# Editing a nanobody against a carrier domain-containing protein

The target is a carrier domain-containing protein: MTDSAIDLSASDPAAEAAAGHAAAPDPELRARVLTGIGELLPRVLKRELAEVAENACLFDDLGLTSASTLELILELEDSLELQIDVEEIGEDDLRSVGSLADFVAGHTIGED

The starting nanobody, numbered sequentially along its chain: EVQLVESGGGLVQAGGSLRLSCVASGIDFPPFFQAWYRQPPGNERDWVATIVLRYREAADSVKGRFTVSRDNAKNTLYLQMNSLEPEDTATYYCWDILTRIWGQGTLVTVSS

The two are predicted to dock like this:
């Protein structure tokens, strides 16, 4: 981030709430997750892909299956060196590339 | 301690059926992100079937013969195996994304 957004106001309750409740994931982490998803999708789907839009539906548009979805999540954890809180994941979080990125960026389990 | 316990294996004639079960001890089993694998004698562990939320998939070699399912009330993962062939002989393992562990497995032997 080269933007002045790094200058956090300690008195801003909205910034505090976003950090504490994952209502707005860290943009840098979200970008890393999006990049990771884009790099992994061709491998887990075993085919070449053109540009993948954030609103692309994982199952209906991209053709993920239960096996490739599981593989994607595990490979994301390895690639990004993080642990995803999979107990919180629901069907809406698996709807699209963007929703998965939002979930992952907002639901990591701390390093243990 | 958390353990995965597979059961239901045994010796069966070709064309027969078996139903494998998997339960977790020490935790409630998450209902959504689970898989069956098998390890034929002298070979590597191969994927068999996956259930992710409501989505289910089986490997091409067993598709139409094996069905993965889950009984949420019993916290039990199942693998229904029909039309068994000698090539299905293997130790069968369940796996889930929350525990990330393997049990001891259950041996299935299919004789001609």

Everything said here about structures and binding outcomes is computed, not measured.

## Trial 1: F33S+R54Q

The binder's F33, in CDR1, rests against target L70, I73 and I89, while its R54, in CDR2, forms a salt bridge with target E91. What does F33S+R54Q do?

Prediction: Binding is expected to stay about level, so the starting design remains the incumbent, the best so far. S33 only grazes L70, and Q54 hydrogen-bonds to E91. The binder's F32 gains contact with target I73 and V86, perhaps compensating for the lost ring.

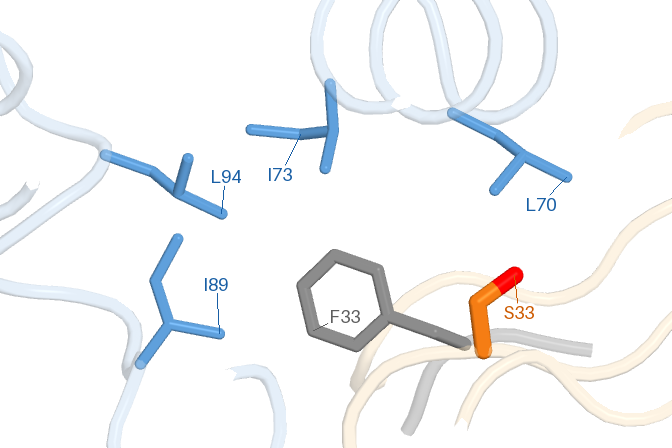
F33S beside target L70, I73, I89 and L94, with the old side chain gray, the new one orange and target residues blue. Each close-up shows one of several predicted models, with close polar atoms joined by dashes; a bond that most other predictions lack is treated as absent in the text.

## Trial 2: Y55N+E57S

In CDR2, Y55 lies against target F59 and S66, and E57 hydrogen-bonds with T65, S66 and the backbone of A67. How does the smaller pair Y55N+E57S fare?

Prediction: It is a far poorer predicted binder, with no reliable placement on the target. Shorter side chains may fail to reach this patch, though neither edit can be blamed individually.

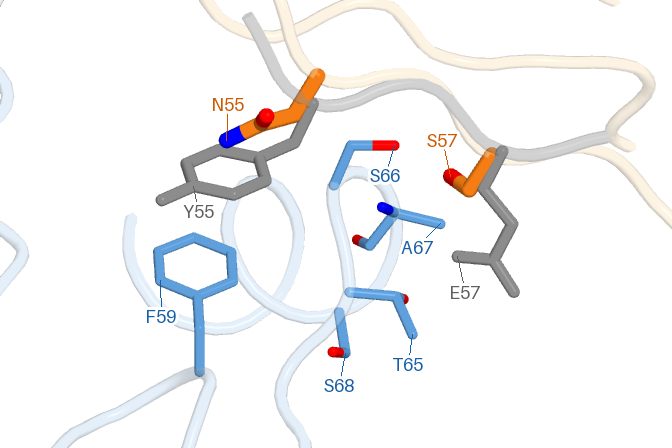
Y55N+E57S laid onto the incumbent's pose, near target F59, T65, S66 and A67.

## Trial 3: F29S+L53F

F29, in CDR1, has no consistent partner on the target, whereas L53, in CDR2, touches target G90, E91 and L94. What follows from F29S+L53F?

Prediction: The pair is predicted to boost binding and becomes the incumbent. F53 keeps the leucine's partners and adds I89, while S29 brushes target E87. The broader ring plausibly covers more nonpolar surface, but the two edits are not tested separately.

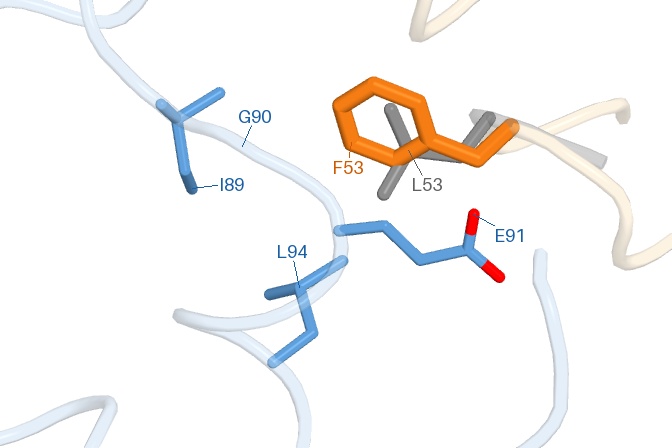
L53F among target I89, G90, E91 and L94.

## Trial 4: E57Y

The binder's E57 hydrogen-bonds around target T65, S66 and A67. What happens when E57Y puts an aromatic ring there?

Prediction: The edit is expected to hurt badly, and no dependable pose emerges. These target residues lead into a helix, where exposed backbone NH groups often welcome a carboxylate. Tyrosine is uncharged and may also be too bulky.

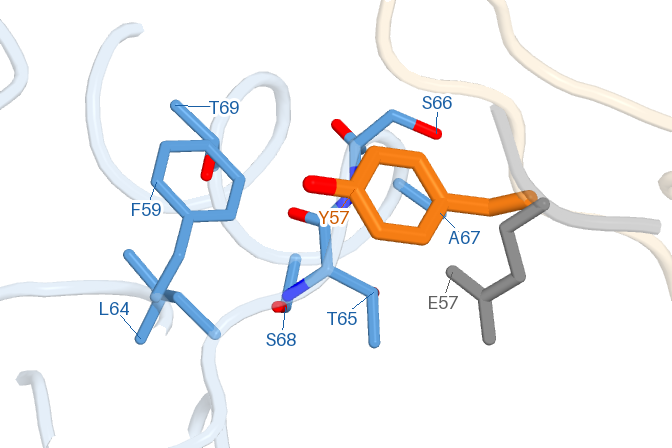
E57Y laid onto the incumbent's pose, near target T65, S66 and A67.

## Trial 5: T50N

T50, in CDR2, touches target S66 and A67 and has a backbone hydrogen bond to S66. How does T50N, exchanging one polar residue for another, compare?

Prediction: It is predicted to impair binding severely, leaving the pose uncertain. Asparagine lacks threonine's methyl group and branching near the backbone, and its amide may suit a snug site poorly.

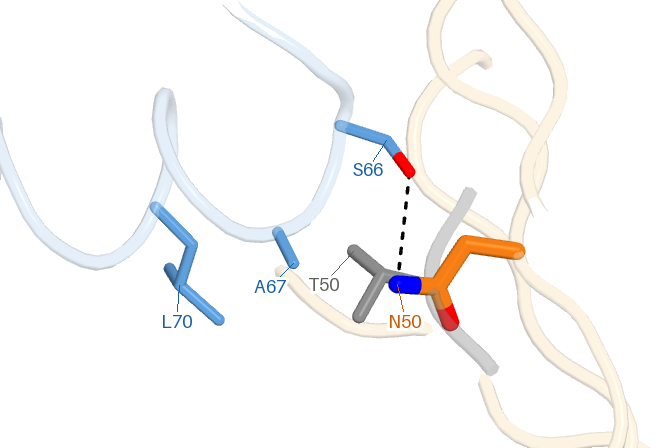
T50N beside target S66, A67 and L70.

## Trial 6: W95G

At the base of CDR3, W95 leans on target L70 and L74. What is the effect of W95G?

Prediction: Binding is predicted to diminish sharply, and the binder cannot be placed with confidence. Glycine probably leaves a hole against the two leucines and may loosen the loop.

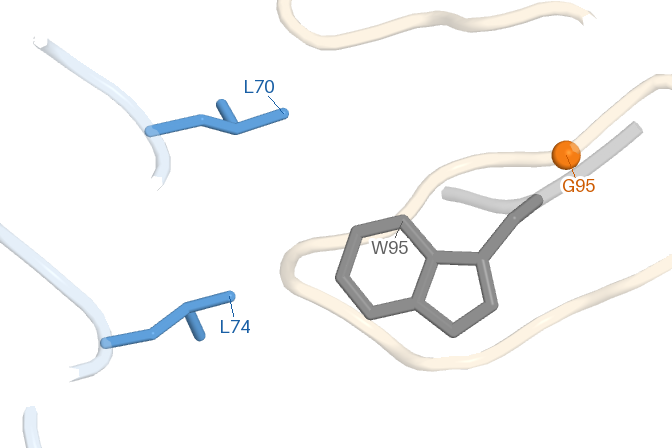
W95G beside target L70 and L74.

## Trial 7: F53Y

The binder's F53 covers target I89, G90, E91 and L94. What does the extra hydroxyl of F53Y do?

Prediction: The variant is a poorer predicted binder. Y53 keeps the other three contacts but meets I89 through a hydrogen bond to its backbone instead of nonpolar packing. That bond may not repay the cost of taking a hydroxyl out of water.

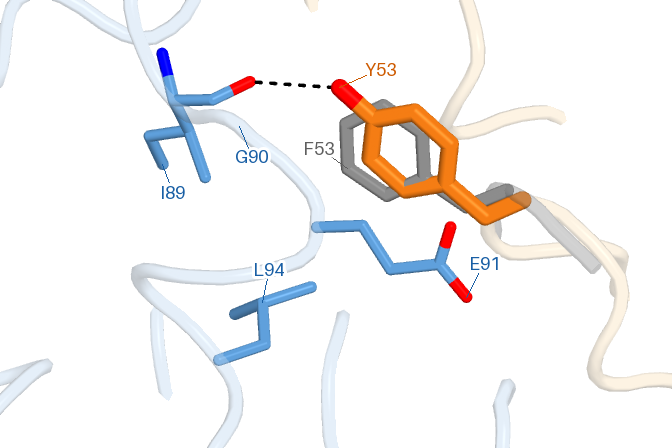
F53Y among target I89, G90, E91 and L94.

## Trial 8: E57D+I97L

E57 hydrogen-bonds to target T65, S66 and A67, while I97, in CDR3, nestles among target L70, I73, L74 and V86. How do the conservative edits E57D+I97L fare?

Prediction: Together they are predicted to improve binding, and both enter the incumbent. D57 keeps the acidic charge and the bonds to T65 and S66 but loses the bond to A67. L97 touches the same four residues as before. These contacts do not explain the gain or show which edit supplies it.

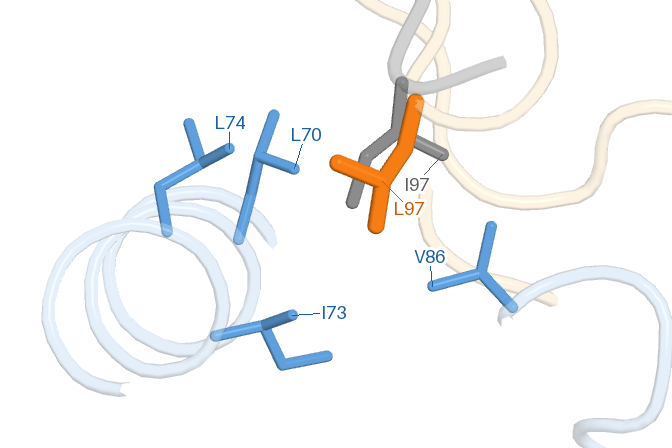
I97L among target L70, I73, L74 and V86.

## Trial 9: A35Y+Y55R

A35, in CDR1, only skims target L70, and Y55 rests on target F59. What comes of A35Y+Y55R?

Prediction: The pair is expected to hurt greatly, and no trustworthy complex results. Tyrosine may crowd the space beside L70, or arginine may be a poor substitute for the ring against F59.

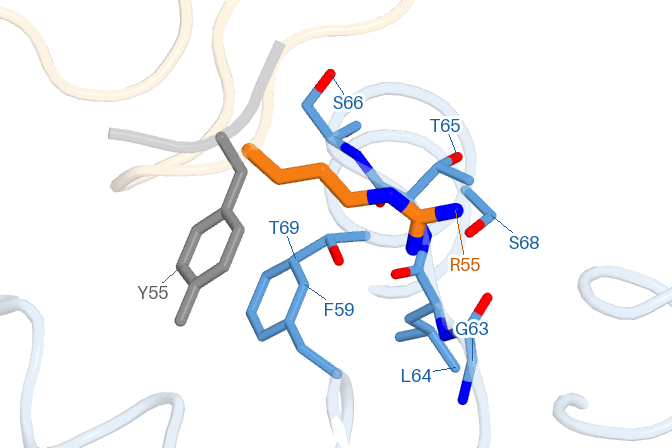
Y55R laid onto the incumbent's pose, near target F59, T65 and S66.

## Trial 10: T50V

The binder's T50 now touches target S66, A67 and L70. What happens when T50V replaces its hydroxyl with a methyl group?

Prediction: This is a better predicted binder and takes over as the incumbent. V50 retains all three contacts and the backbone hydrogen bond to S66. Valine keeps threonine's shape, and its nonpolar surface probably suits A67 and L70 better. Elsewhere, the binder's R100 gains target Q83 and the I84 backbone, while its S29 loses E87 and its L97 loses L74.

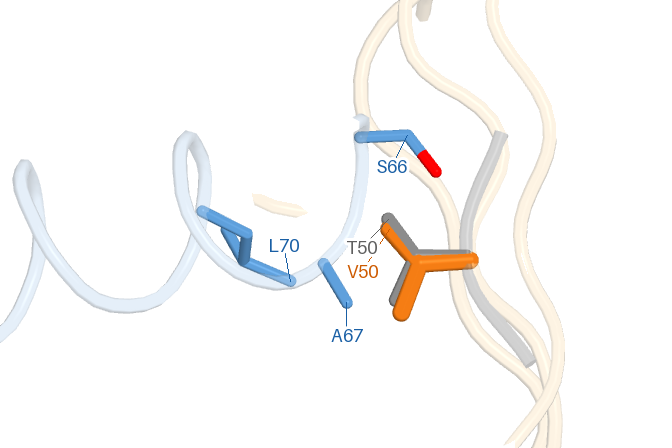
T50V beside target S66, A67 and L70, with the old binder laid onto the new pose.

## Trial 11: F33M+V50Q

F33 now contacts target I73, I89 and L94, and V50 sits against target S66, A67 and L70. How do the flexible side chains of F33M+V50Q perform?

Prediction: They are predicted to diminish binding greatly. M33 moves to T69 and L70, while Q50 keeps valine's neighbors and hydrogen-bonds to the S66 backbone. The binder's F32 picks up V86 and I89, but its R100 loses Q83 and I84. A long, polar residue at 50 may disturb the fit, although F33M could contribute.

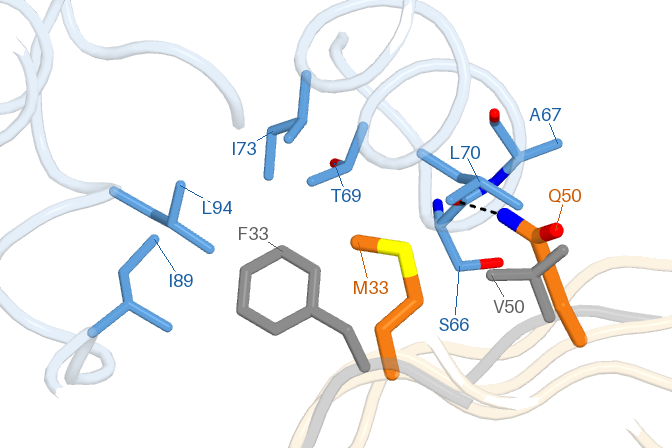
F33M+V50Q near target S66, A67, T69, L70, I73, I89 and L94.

## Trial 12: F53Y+R56K

F53 lies across target I89, G90, E91 and L94, while R56, also in CDR2, hardly reaches target S66. What does F53Y+R56K do?

Prediction: The combination is predicted to impair binding. Y53 again hydrogen-bonds to the I89 backbone, K56 stays peripheral, and the binder's R100 loses target Q83 and I84. Since F53Y alone is also unfavorable, the tyrosine is the likelier cause.

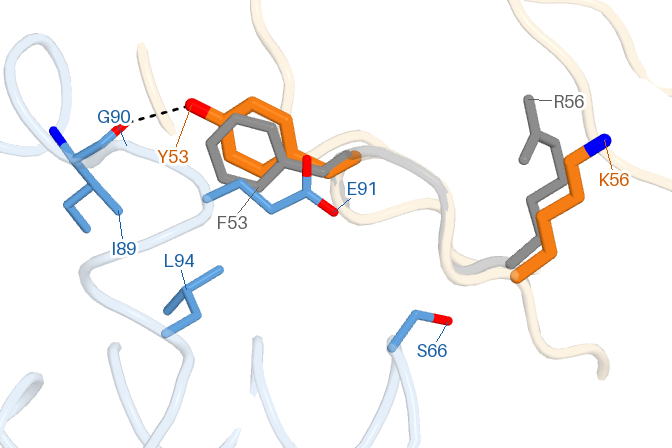
F53Y+R56K near target S66, I89, G90, E91 and L94.

## Trial 13: R54E

The binder's R54 forms a salt bridge with target E91. What follows when R54E reverses its charge?

Prediction: Predicted binding is essentially unchanged, and the incumbent keeps R54. E54 has only marginal contact with E91. The salt bridge appears dispensable, perhaps because surrounding water screens the charges.

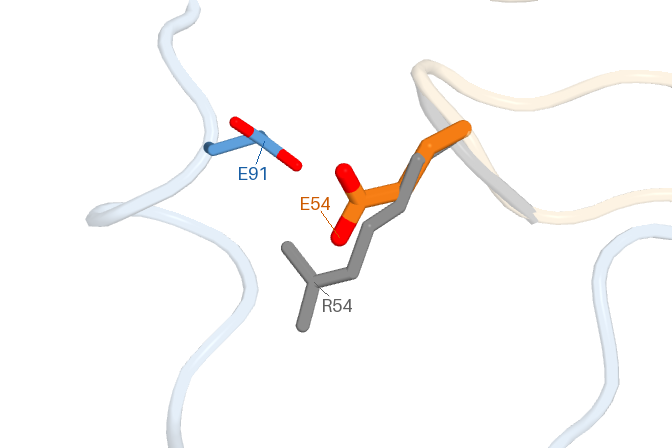
R54E beside target E91.

## Trial 14: V50M+R54D

V50 meets target S66, A67 and L70, and R54 pairs with target E91. How does V50M+R54D compare?

Prediction: It is a much poorer predicted binder, and its pose shifts. M50 loses L70 and the hydrogen bond to S66, while D54 puts a negative charge near E91. The binder's F33 loses target I73, I89 and L94, with F32 taking over the last two. Because R54E is tolerated, methionine's length is the stronger suspect, though the shorter acid may add repulsion.

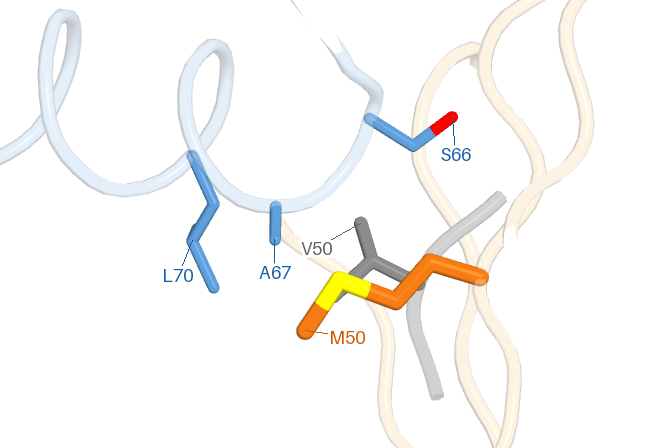
V50M beside target S66, A67 and L70.

## Trial 15: R54I+L97F

R54 pairs with target E91, and L97 touches target L70 and V86. What is the effect of R54I+L97F?

Prediction: A large drop in binding is predicted. I54 scarcely meets E91, F97 adds I73 and L74 to the leucine's contacts, and the binder's R100 loses target Q83. Touching more residues need not mean fitting better: the ring may be too large here, although R54I could share the blame.

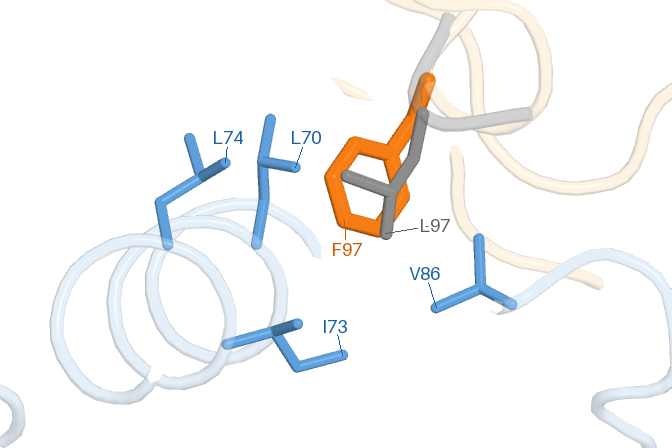
L97F among target L70, I73, L74 and V86.

## Trial 16: F53M+R56S

F53 spans target I89, G90, E91 and L94, and R56 grazes target S66. What does F53M+R56S bring?

Prediction: These edits are expected to hurt. Both new residues keep the old partners, but the binder's R54 loosens against target E91 and its L97 loses target L70. Flexible methionine may fill the site less firmly than a ring, though a role for S56 cannot be excluded.

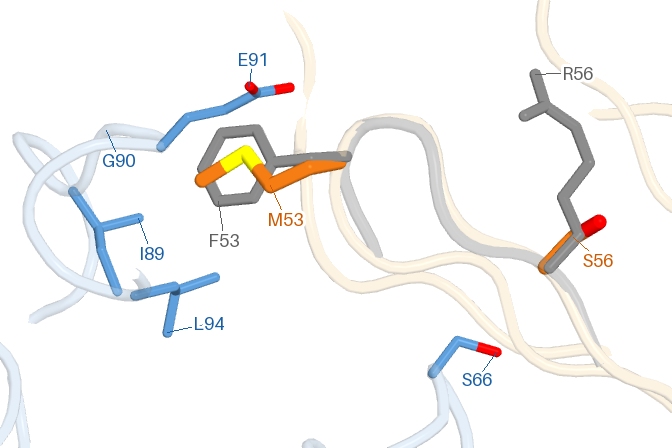
F53M+R56S near target S66, I89, G90, E91 and L94, with the old binder laid onto the new pose.

## Trial 17: L97F+R100V

In CDR3, L97 contacts target L70 and V86, while R100 forms a salt bridge with E77, touches Q83 and hydrogen-bonds to the I84 backbone. How does L97F+R100V fare?

Prediction: It is predicted to impair binding heavily, and no credible pose is found. Valine cannot supply arginine's polar bonds, and the ring at 97 may add crowding.

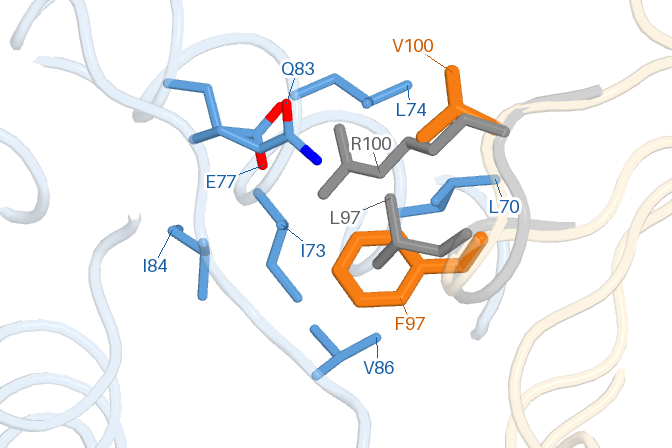
L97F+R100V laid onto the incumbent's pose, near target L70, E77, Q83, I84 and V86.

## Trial 18: R100N

The binder's R100 links target E77, Q83 and I84. What happens with R100N alone, which keeps the position polar?

Prediction: Binding is predicted to diminish steeply, with the binder's placement unresolved. Asparagine can hydrogen-bond, but it is short and neutral, so arginine's reach, charge or both probably matter.

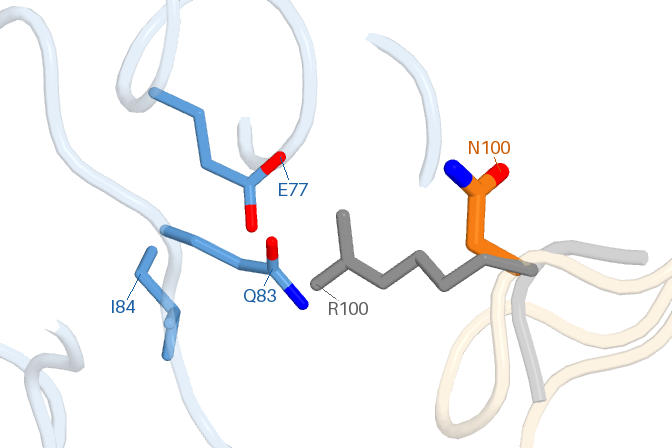
R100N laid onto the incumbent's pose, near target E77, Q83 and I84.

## What this target wants from a binder

The best design comes from trial 10 and carries F29S+T50V+L53F+E57D+I97L. It is a far better predicted binder than the start, with a confidently modelled interface.

Its sequence is: EVQLVESGGGLVQAGGSLRLSCVASGIDSPPFFQAWYRQPPGNERDWVAVIVFRYRDAADSVKGRFTVSRDNAKNTLYLQMNSLEPEDTATYYCWDLLTRIWGQGTLVTVSS

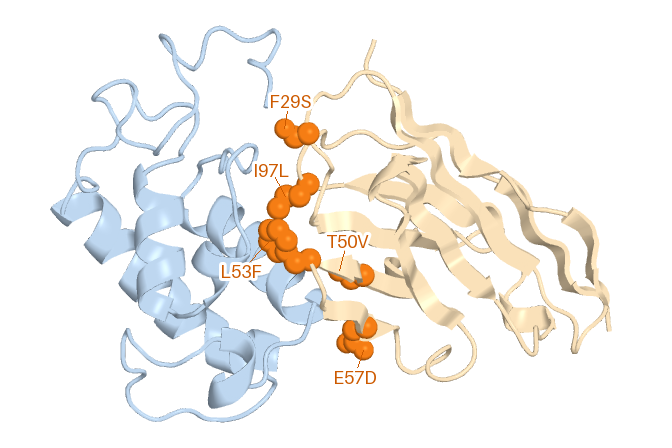
The final complex, with the target pale blue, the binder pale orange and the side chains that differ from the start as orange spheres.

The predictions favor well-fitted nonpolar side chains at the center of the interface. On the binder, that means compact V50 against target A67 and L70, F53 over I89 and L94, W95 against L70 and L74, and L97 against L70 and V86. The binder's F33 and Y55 add aromatic contacts with target I73 and F59, respectively, though neither is edited alone and F32 may be able to cover for F33.

Two charged binder positions also appear important: an acid at 57 beside target T65 and S66, and arginine at 100 reaching target E77 and the I84 backbone. The salt bridge from 54 to target E91 seems optional.

The predictions argue against asparagine at 50, tyrosine at 53 or 57, glycine at 95 and short, neutral residues at 100. Evidence from paired edits adds caution about long side chains at 50, methionine at 53, loss of the ring at 55 and phenylalanine at 97.